# Reviewing a minibinder for an Actinomycetota response regulatory protein

The target is a response regulatory domain-containing protein from Actinomycetota, and its sequence here may represent a single domain.

Target sequence: MGAMSDVVKHESGDVSVRKARILLYSDDRNVREKVRFAVGPTTHGQPIEWTETATHAAVTERLDNGTFDLVILDGEAAKVGGMAVARQMKHELYACPPILLLVGRPGDAWLATWSEADAAVSHPLDPFVVRDAVDSFFAPATA

The site combines glycine-rich loops, acidic side chains and a hydrophobic helical surface bearing tryptophans. An 81-residue minibinder meets it mainly through its second helix.

Starting binder: MDEKMLEKLIKLADEEGFTNTQIDFITFELSELVDEYKVKDFDIVAEIVKFVKESVFNQPNQDPSSHELFKEKAEEIIKKN

In silico complex, binder last:
């Protein structure tokens, strides 16, 4: 007949998973959709939070007001191409996030080096190549 | 580089079939050279664009030395004029 005085511990199984924050720049909505579809909702099981931008001004605003784990830049974007954005980021940001550049064709890969991007994938976008490139920036989950 | 020359450069590069990635490279690099050497004649710029197409971008094994080749030849073309 002893009354139990202990607080009943409710075991909550919810663990908040930090999302992978990815900034995606292209003026072409079809390019942005192809990238998001290729990568899917997770990278190595980590949920992804996408920030899509269609203009250089929007990229600048988002970088000024947030942090990102990866920035994907379309080198084929009109008006201000991803290479120009990559060079500006590497020059101006103290702690520049990794940059994945989408170049215009396979032969343009050396231009990713010229732009100081951290990796490159060429158009036309192969979804398996895009996913593998994005995954390479994130650690697999460990046991 | 002034706006009129830049518009002509972009139009020519597009007509020559450059990717936008390649156009960004050539507009950046030529703008610096045009300003440094005070190039006024678009025919000089056009000659450089056609060299880059045939001797850099159309080559099968491009690497960072392609940048050095571009700069060396672009300056050579400018100085002969």
């Amino acid at each position: 007949m002893g009354a139990m005085s202990d607080v009943v511990k409710h075991e909550s199984g919810d663990v908040s998973v930090r999302k992978a924050r990815i900034l995606l720049y292209s003026d072409d909505r079809n390019v942005r959709e192809k990238v998001r579809f290729a990568v899917g909702p997770t990278t190595h099981g980590q949920p992804i939070e996408w920030t899509e931008t269609a203009t250089h001004a929007a990229v600048t605003e988002r970088l000024d007001n947030g942090t990102f784990d990866l920035v994907i830049l379309d080198g084929e974007a009109a008006k201000v191409g991803g290479m120009a954005v990559a060079r500006q980021m590497k020059h101006e940001l103290y702690a520049c996030p990794p940059i994945l550049l989408l170049v215009g064709r396979p032969g343009d890969a050396w231009l990713a080096t010229w732009s100081e991007a951290d990796a490159a994938v060429s158009h036309p976008l192969d979804p398996f190549v895009v996913r593998d490139a994005v995954d390479s920036f994130f650690a697999p989950a460990t046991a | 580089m002034d706006e009129k020359m830049l518009e002509k450069l972009i139009k020519l590069a597009d007509e020559e079939g450059f990717t936008n990635t390649q156009i960004d490279f050539i507009t950046f690099e030529l703008s610096e050279l045009v300003d440094e050497y005070k190039v006024k004649d678009f025919d000089i710029v056009a000659e450089i664009v056609k060299f880059v197409k045939e001797s850099v971008f159309n080559q099968p094994n491009q690497d960072p030395s392609s940048h050095e080749l571009f700069k060396e030849k672009a300056e050579e073309i400018i100085k002969k004029n």

All structures and effects on binding described here come from a prediction model, not from experiments.

Initially, binder residues Thr19 through Gln22 sit around target Glu76 and Asp108, while binder Phe25 rests on target Trp110, Leu111 and Trp114. Each step is compared with the parent sequence, meaning the best design so far, and replacements carry forward only where stated.

## Phe18 to Trp and Phe25 to Leu

Binder Phe18 is a loop residue without steady target contact, whereas Phe25 in helix 2 touches target Trp110, Leu111 and Trp114. With Trp and Leu in their places, predicted binding is reduced. Trp18 makes no lasting contact, Leu25 trades target Trp110 for Met83, and binder Gln62 loses its hydrogen bond to Trp110. Poorer coverage of that tryptophan may be responsible, though neither replacement is isolated.

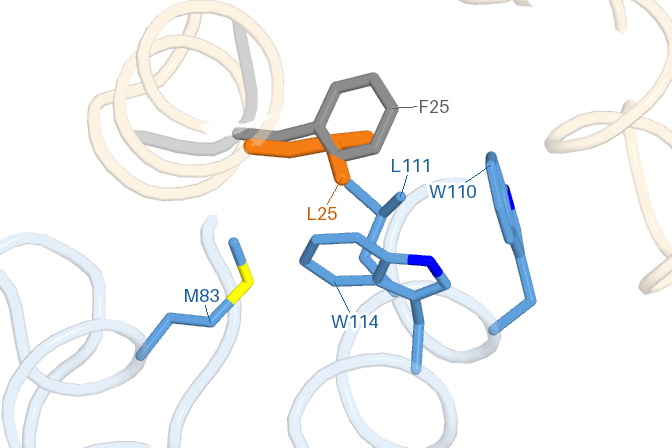
Binder Phe25 to Leu, with the old side chain gray, the new one orange, and target Met83, Trp110, Leu111 and Trp114 blue. Only one of the repeated predictions is pictured each time, with dashes for its possible hydrogen bonds; some don't hold up in repeat predictions, and the text doesn't count them.

## Gln22 to Lys

Lysine replaces binder Gln22, which touches and hydrogen-bonds to target Asp108 from helix 2. The calculation strongly disfavors the change. No reliable binding arrangement emerges, so contacts cannot explain why. Despite its complementary charge, lysine may be unable to reproduce the shorter amide's geometry.

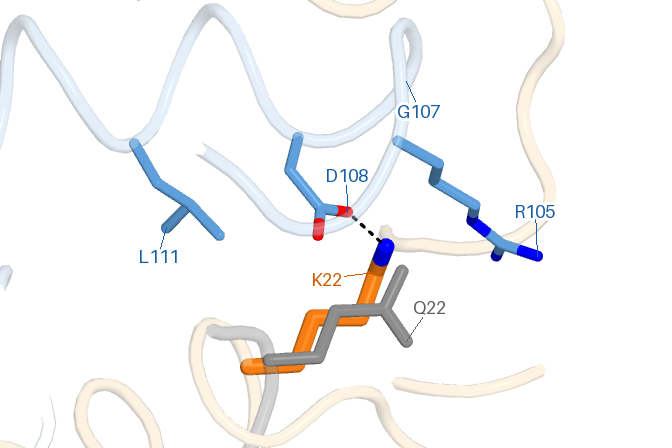
Binder Gln22 to Lys, near target Arg105, Gly107, Asp108 and Leu111.

## Phe18 to Leu

Binder Phe18, which has no consistent partner on the target, becomes leucine. Predicted binding is essentially unchanged. Leu18 also stays out of the interface, suggesting that this loop position does not need an aromatic ring.

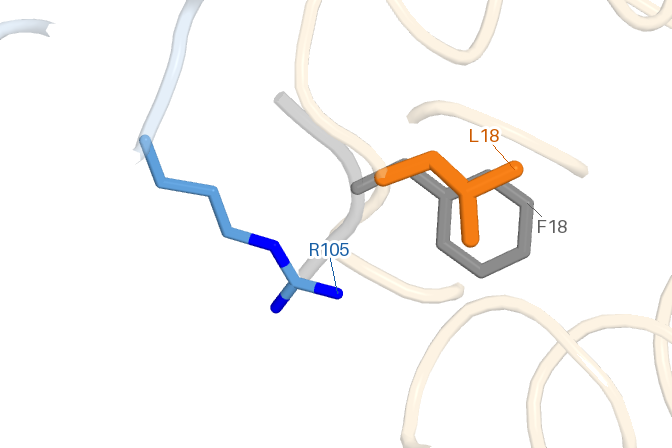
Binder Phe18 to Leu, with target Arg105.

## Asn20 to Val

In helix 2, binder Asn20 lies against target Glu76, hydrogen-bonding through both its backbone and its side chain. Valine leaves the design about as likely to bind, by the model. It keeps the backbone bond and touches target Gly75 and Glu76, so packing may offset the missing side-chain bond. Asn20 stays.

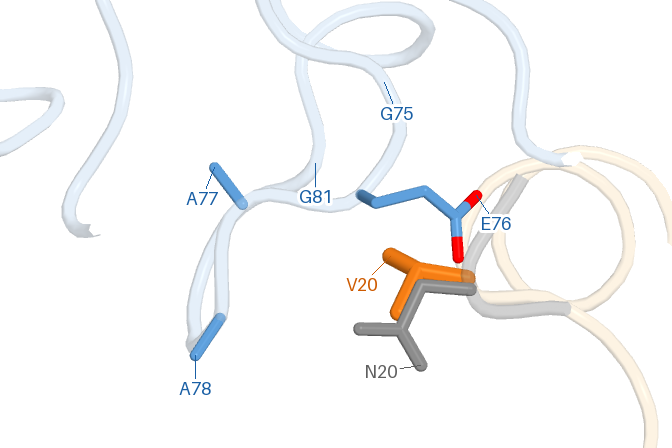
Binder Asn20 to Val, beside target Gly75, Glu76 and Ala77.

## Thr21 to Ser

Binder Thr21 in helix 2 hydrogen-bonds to target Glu76 and the backbones of Gly75 and Gly104, and nestles against Met83, Val103 and Leu111. Serine brings a predicted loss. It keeps the target contacts at Gly75, Glu76 and Met83 but loses the others. Threonine's extra methyl group probably fills space and helps orient the hydroxyl.

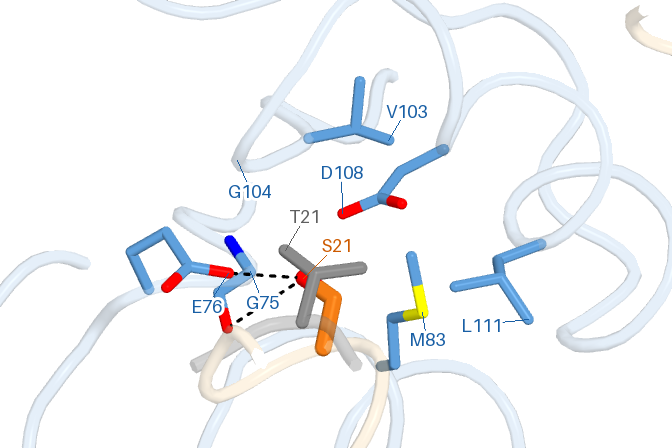
Binder Thr21 to Ser, among target Gly75, Glu76, Met83, Val103, Gly104 and Leu111.

## Phe25 to Tyr

This step adds a hydroxyl to binder Phe25, the ring lying on target Trp110, Leu111 and Trp114. The modelled interface improves, and Tyr25 enters the parent sequence. Its partners are the same, so they do not explain the gain. The hydroxyl may suit a partly exposed edge of the patch while the ring preserves the packing.

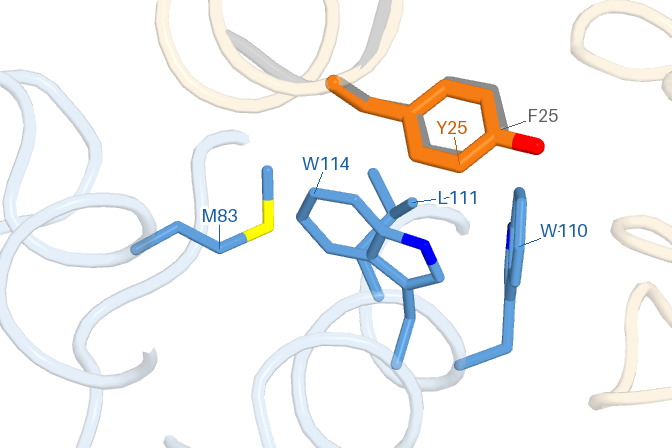
Binder Phe25 to Tyr, against target Met83, Trp110, Leu111 and Trp114.

## Tyr25 to Ile and Gln62 to Asp

Binder Tyr25 covers target Trp110, Leu111 and Trp114, and the binder's loop residue Gln62 touches and hydrogen-bonds to Trp110. Changing them to Ile and Asp makes the design far less likely to bind, by the model. The binder cannot be placed with confidence. Losing the flat ring, introducing a shorter charged loop residue, or both could be the cause.

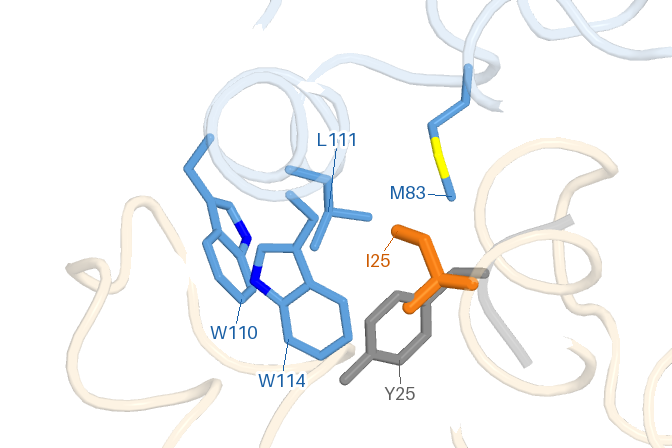
Binder Tyr25 to Ile, with target Met83, Trp110, Leu111 and Trp114.

## Tyr25 to Phe and Ser66 to Thr

Binder Tyr25, on the tryptophan patch, returns to phenylalanine, while Ser66, touching target Trp110 from helix 4, becomes threonine. The pair is disfavored by the calculation. Both positions keep their partners. The result fits the earlier preference for tyrosine, leaving the effect of Thr66 unresolved.

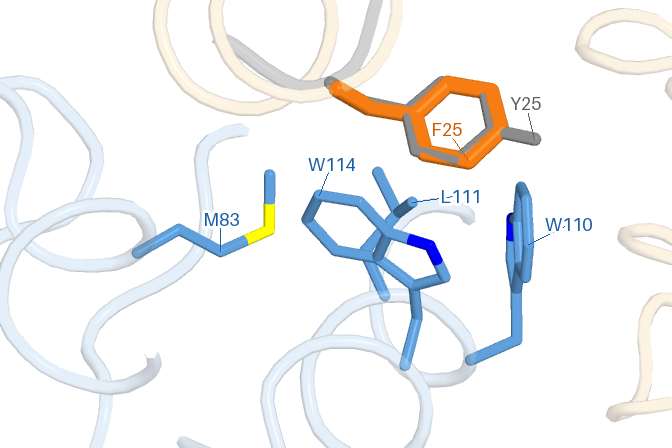
Binder Tyr25 to Phe, facing target Met83, Trp110, Leu111 and Trp114.

## Thr21 to Ser and Ile44 to Val

Binder Thr21 bridges the target's Gly75 and Gly104 loops, while Ile44 in helix 3 has no steady target contact. With Ser and Val substituted, the modelled interface deteriorates. Ser21 again gives up target Val103, Gly104 and Leu111, and Val44 remains uninvolved. Given its result alone, serine is the likely cause.

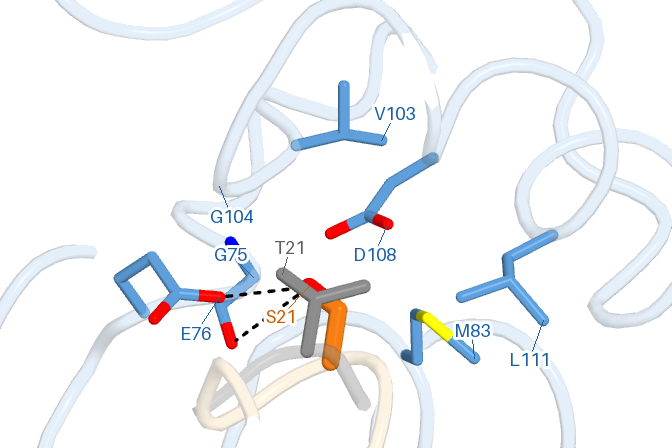
Binder Thr21 to Ser, with target Gly75, Glu76, Val103, Gly104 and Leu111.

## Thr19 to Asp and Thr21 to Phe

The binder's loop residue Thr19 touches target Gly104 and Arg105 and hydrogen-bonds to Asp108, while binder Thr21 sits between the target's loops. Introducing Asp and Phe produces a large predicted loss. The model finds no dependable placement for the binder. Plausibly, aspartate repels nearby acids and phenylalanine is too bulky, but their contributions cannot be separated here.

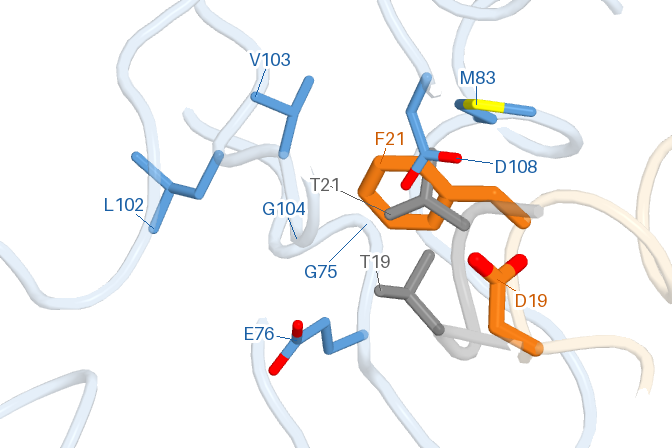
Binder Thr21 to Phe and Thr19 to Asp, near target Gly75, Glu76, Met83, Gly104 and Asp108.

## Tyr25 to His and Gln62 to Asn

Histidine replaces binder Tyr25 on the tryptophan patch, and asparagine replaces Gln62, which hydrogen-bonds to target Trp110. Predicted binding is sharply reduced. His25 keeps the same neighbors, but Asn62 bonds to the target's Gly107 backbone instead, and binder Phe57 leaves Trp110. A smaller, more polar ring and a shorter amide may both cover the patch poorly.

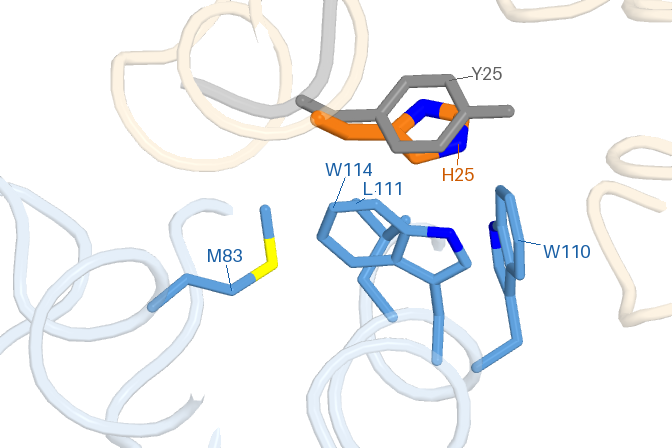
Binder Tyr25 to His, beside target Met83, Trp110, Leu111 and Trp114.

## Asp24 to Glu and Ser66 to Asn

In the parent sequence, Asp24 in helix 2 only grazes target Gly75 and Gly81 through Ala84, while binder Ser66 touches target Trp110. The calculation favors Glu and Asn here, and both carry forward.

Glu24 settles against target Gly81, Met83 and Ala84 and hydrogen-bonds to their backbones, while Asn66 stays on Trp110. The longer acid probably reaches backbone NH groups at the start of a target helix, a good setting for negative charge. The contacts point to Glu24, though no variant isolates it.

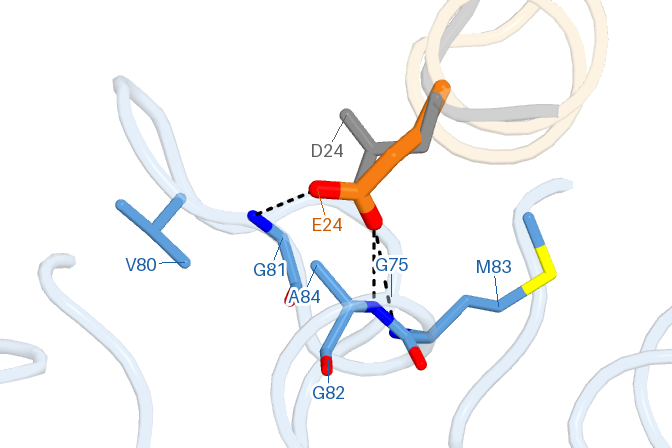
Binder Asp24 to Glu, alongside target Gly81, Gly82, Met83 and Ala84.

## Glu29 to Gln

Binder Glu29 in helix 2 touches and hydrogen-bonds to target Trp114. With its neutral counterpart, predicted binding is improved, and Gln29 joins the parent sequence. Glutamine itself hardly meets Trp114, but binder His67 gains a hydrogen bond to that residue and Tyr25 reaches target Met83. Removing the charge may let these neighbors settle better, although other contacts disappear, including that of binder Phe28 with target Arg87.

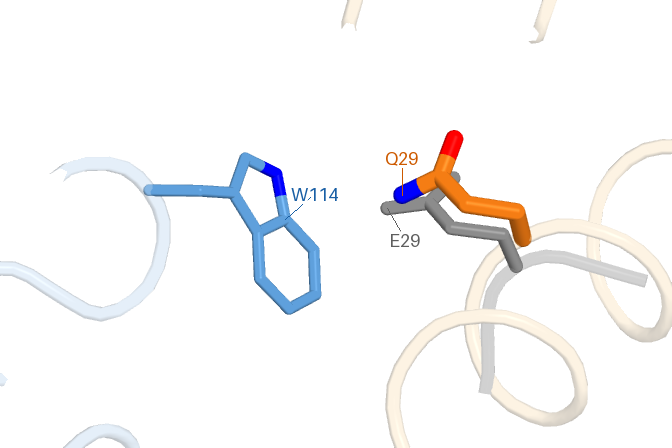
Binder Glu29 to Gln, with target Trp114.

## His67 to Trp

Tryptophan replaces binder His67, which rests on target Trp114 from helix 4 and hydrogen-bonds to it. The modelled interface deteriorates markedly. Trp67 still touches Trp114, but the bond is gone. Histidine can accept a hydrogen bond from an indole NH and tryptophan cannot, which may explain the loss along with the added bulk.

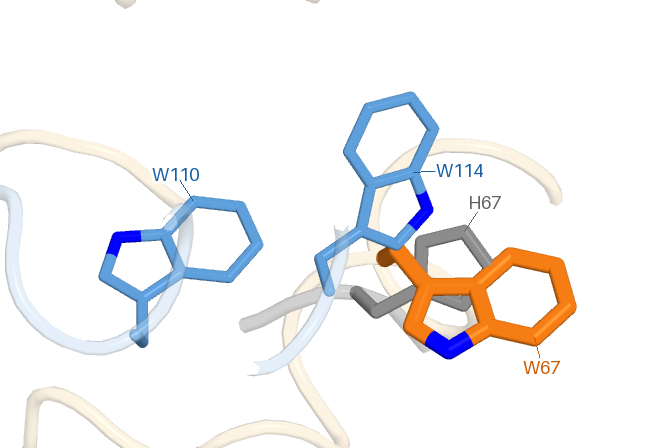
Binder His67 to Trp, near target Trp110 and Trp114.

## Thr19 to Val

Binder Thr19, against target Gly104 and Arg105 and bonded to Asp108, becomes the similarly shaped valine. By the model, this design is less likely to bind. Val19 touches target Glu76 and Gly104 but has no hydroxyl to offer Asp108, suggesting that shape alone is insufficient.

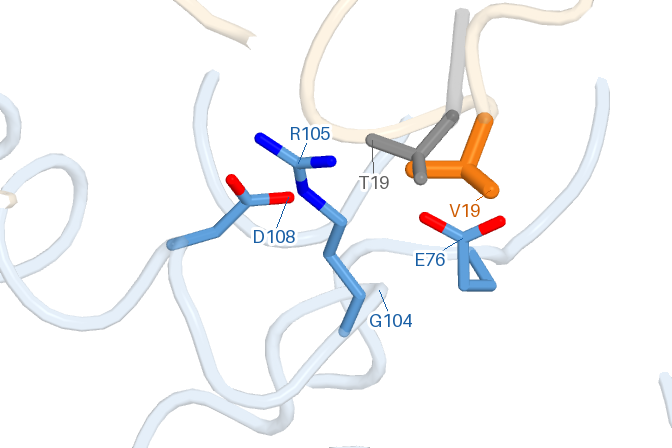
Binder Thr19 to Val, among target Glu76, Gly104, Arg105 and Asp108.

## Thr19 to Asp

Aspartate now replaces binder Thr19, a hydrogen-bond partner of target Asp108, with no accompanying change. The predicted loss is large. Asp19 forms a salt bridge with target Arg105 but also lies close to Glu76 and Asp108. Repulsion from those acids and the missing hydrogen bond probably outweigh the attraction.

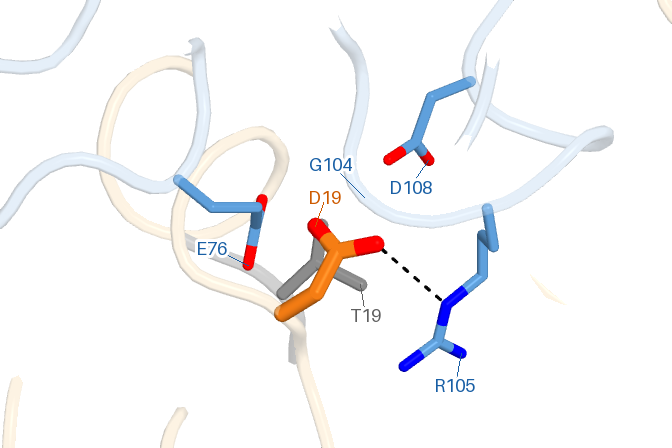
Binder Thr19 to Asp, with target Glu76, Gly104, Arg105 and Asp108.

## Glu24 to Met and Gln62 to Glu

Binder Glu24 bonds to the backbones of target Gly81 and Ala84, while Gln62 touches target Gly107 and bonds to Trp110. Replacing them with Met and Glu is strongly disfavored by the calculation. Met24 lies on target Met83 and Ala84 without hydrogen bonds, and Glu62 merely brushes the target. Lost polar contacts at either position could account for the result.

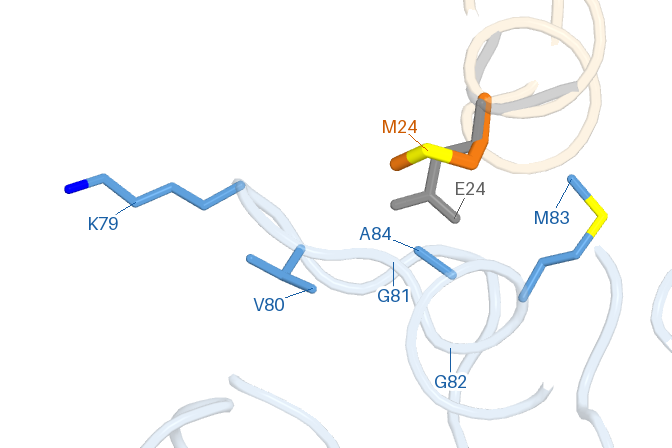
Binder Glu24 to Met, beside target Gly81, Gly82, Met83 and Ala84.

## His67 to Pro

Binder His67, hydrogen-bonded to target Trp114, becomes proline. Predicted binding is greatly reduced. Pro67 has no stable target contact, and binder Gln62 and Asn66 both let go of target Trp110. Besides removing histidine's bond, proline may distort helix 4 and the preceding loop.

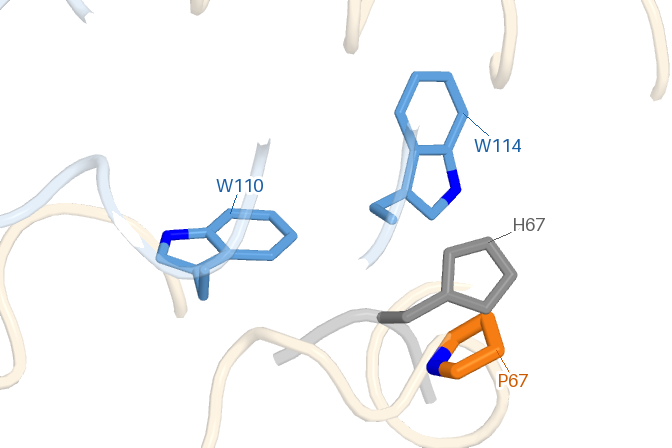
Binder His67 to Pro, with target Trp110 and Trp114.

## Asp43 to Glu and Val56 to Ile

Neither Asp43 nor Val56, both in binder helix 3, contacts the target steadily. Enlarging them to Glu and Ile yields a predicted loss. Glu43 stays clear and Ile56 only skims target Trp110, so direct contacts explain little. The effect may be indirect: among other shifts, binder Tyr25 leaves target Met83 and binder His67 loses its bond to target Trp114.

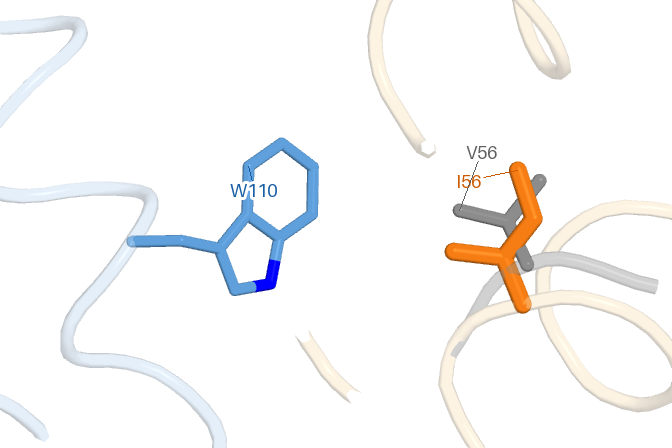
Binder Val56 to Ile, near target Trp110.

## The design with Glu24, Tyr25, Gln29 and Asn66

The best design overall combines Asp24 to Glu, Phe25 to Tyr, Glu29 to Gln and Ser66 to Asn. Its predicted binding is greatly improved over the start, and its interface is modelled with confidence.

Final binder: MDEKMLEKLIKLADEEGFTNTQIEYITFQLSELVDEYKVKDFDIVAEIVKFVKESVFNQPNQDPSNHELFKEKAEEIIKKN

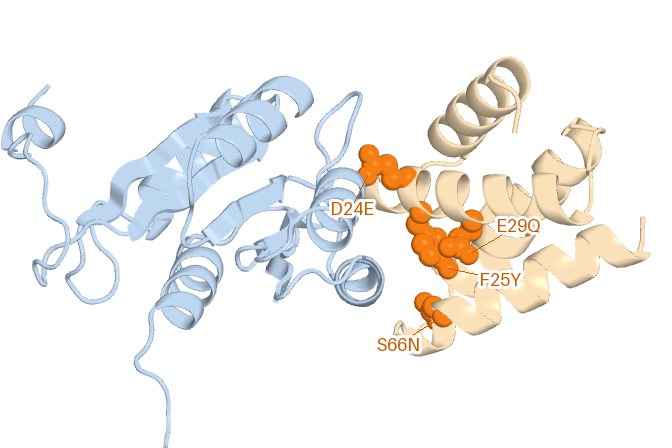
The whole final complex, with the target pale blue, the binder pale orange and side chains that differ from the start as orange spheres.

## What this target wants from a binder

Around target Glu76 and Asp108, the predictions favor neutral hydrogen-bonding side chains: threonine at binder positions 19 and 21, and glutamine at 22. Binder position 20, which bonds through its backbone, tolerates valine, and position 18 tolerates leucine. At binder position 24, glutamate appears suited to the backbone around target Gly81 and Ala84, although its gain is shared with Asn66.

At target Trp110 and Trp114, the predictions favor aromatic packing with a polar rim. Binder Tyr25 is central, supported by Phe28, Phe57 and Asn66, while Gln62 and His67 supply hydrogen bonds. Glutamine is preferred to glutamate at binder position 29.

The calculation argues against binder Asp19 or Val19, Ser21, Lys22, and Trp67 or Pro67. Smaller side chains at 25, shorter or acidic ones at 62, Phe21 and Met24 also accompany predicted losses, though only in paired replacements.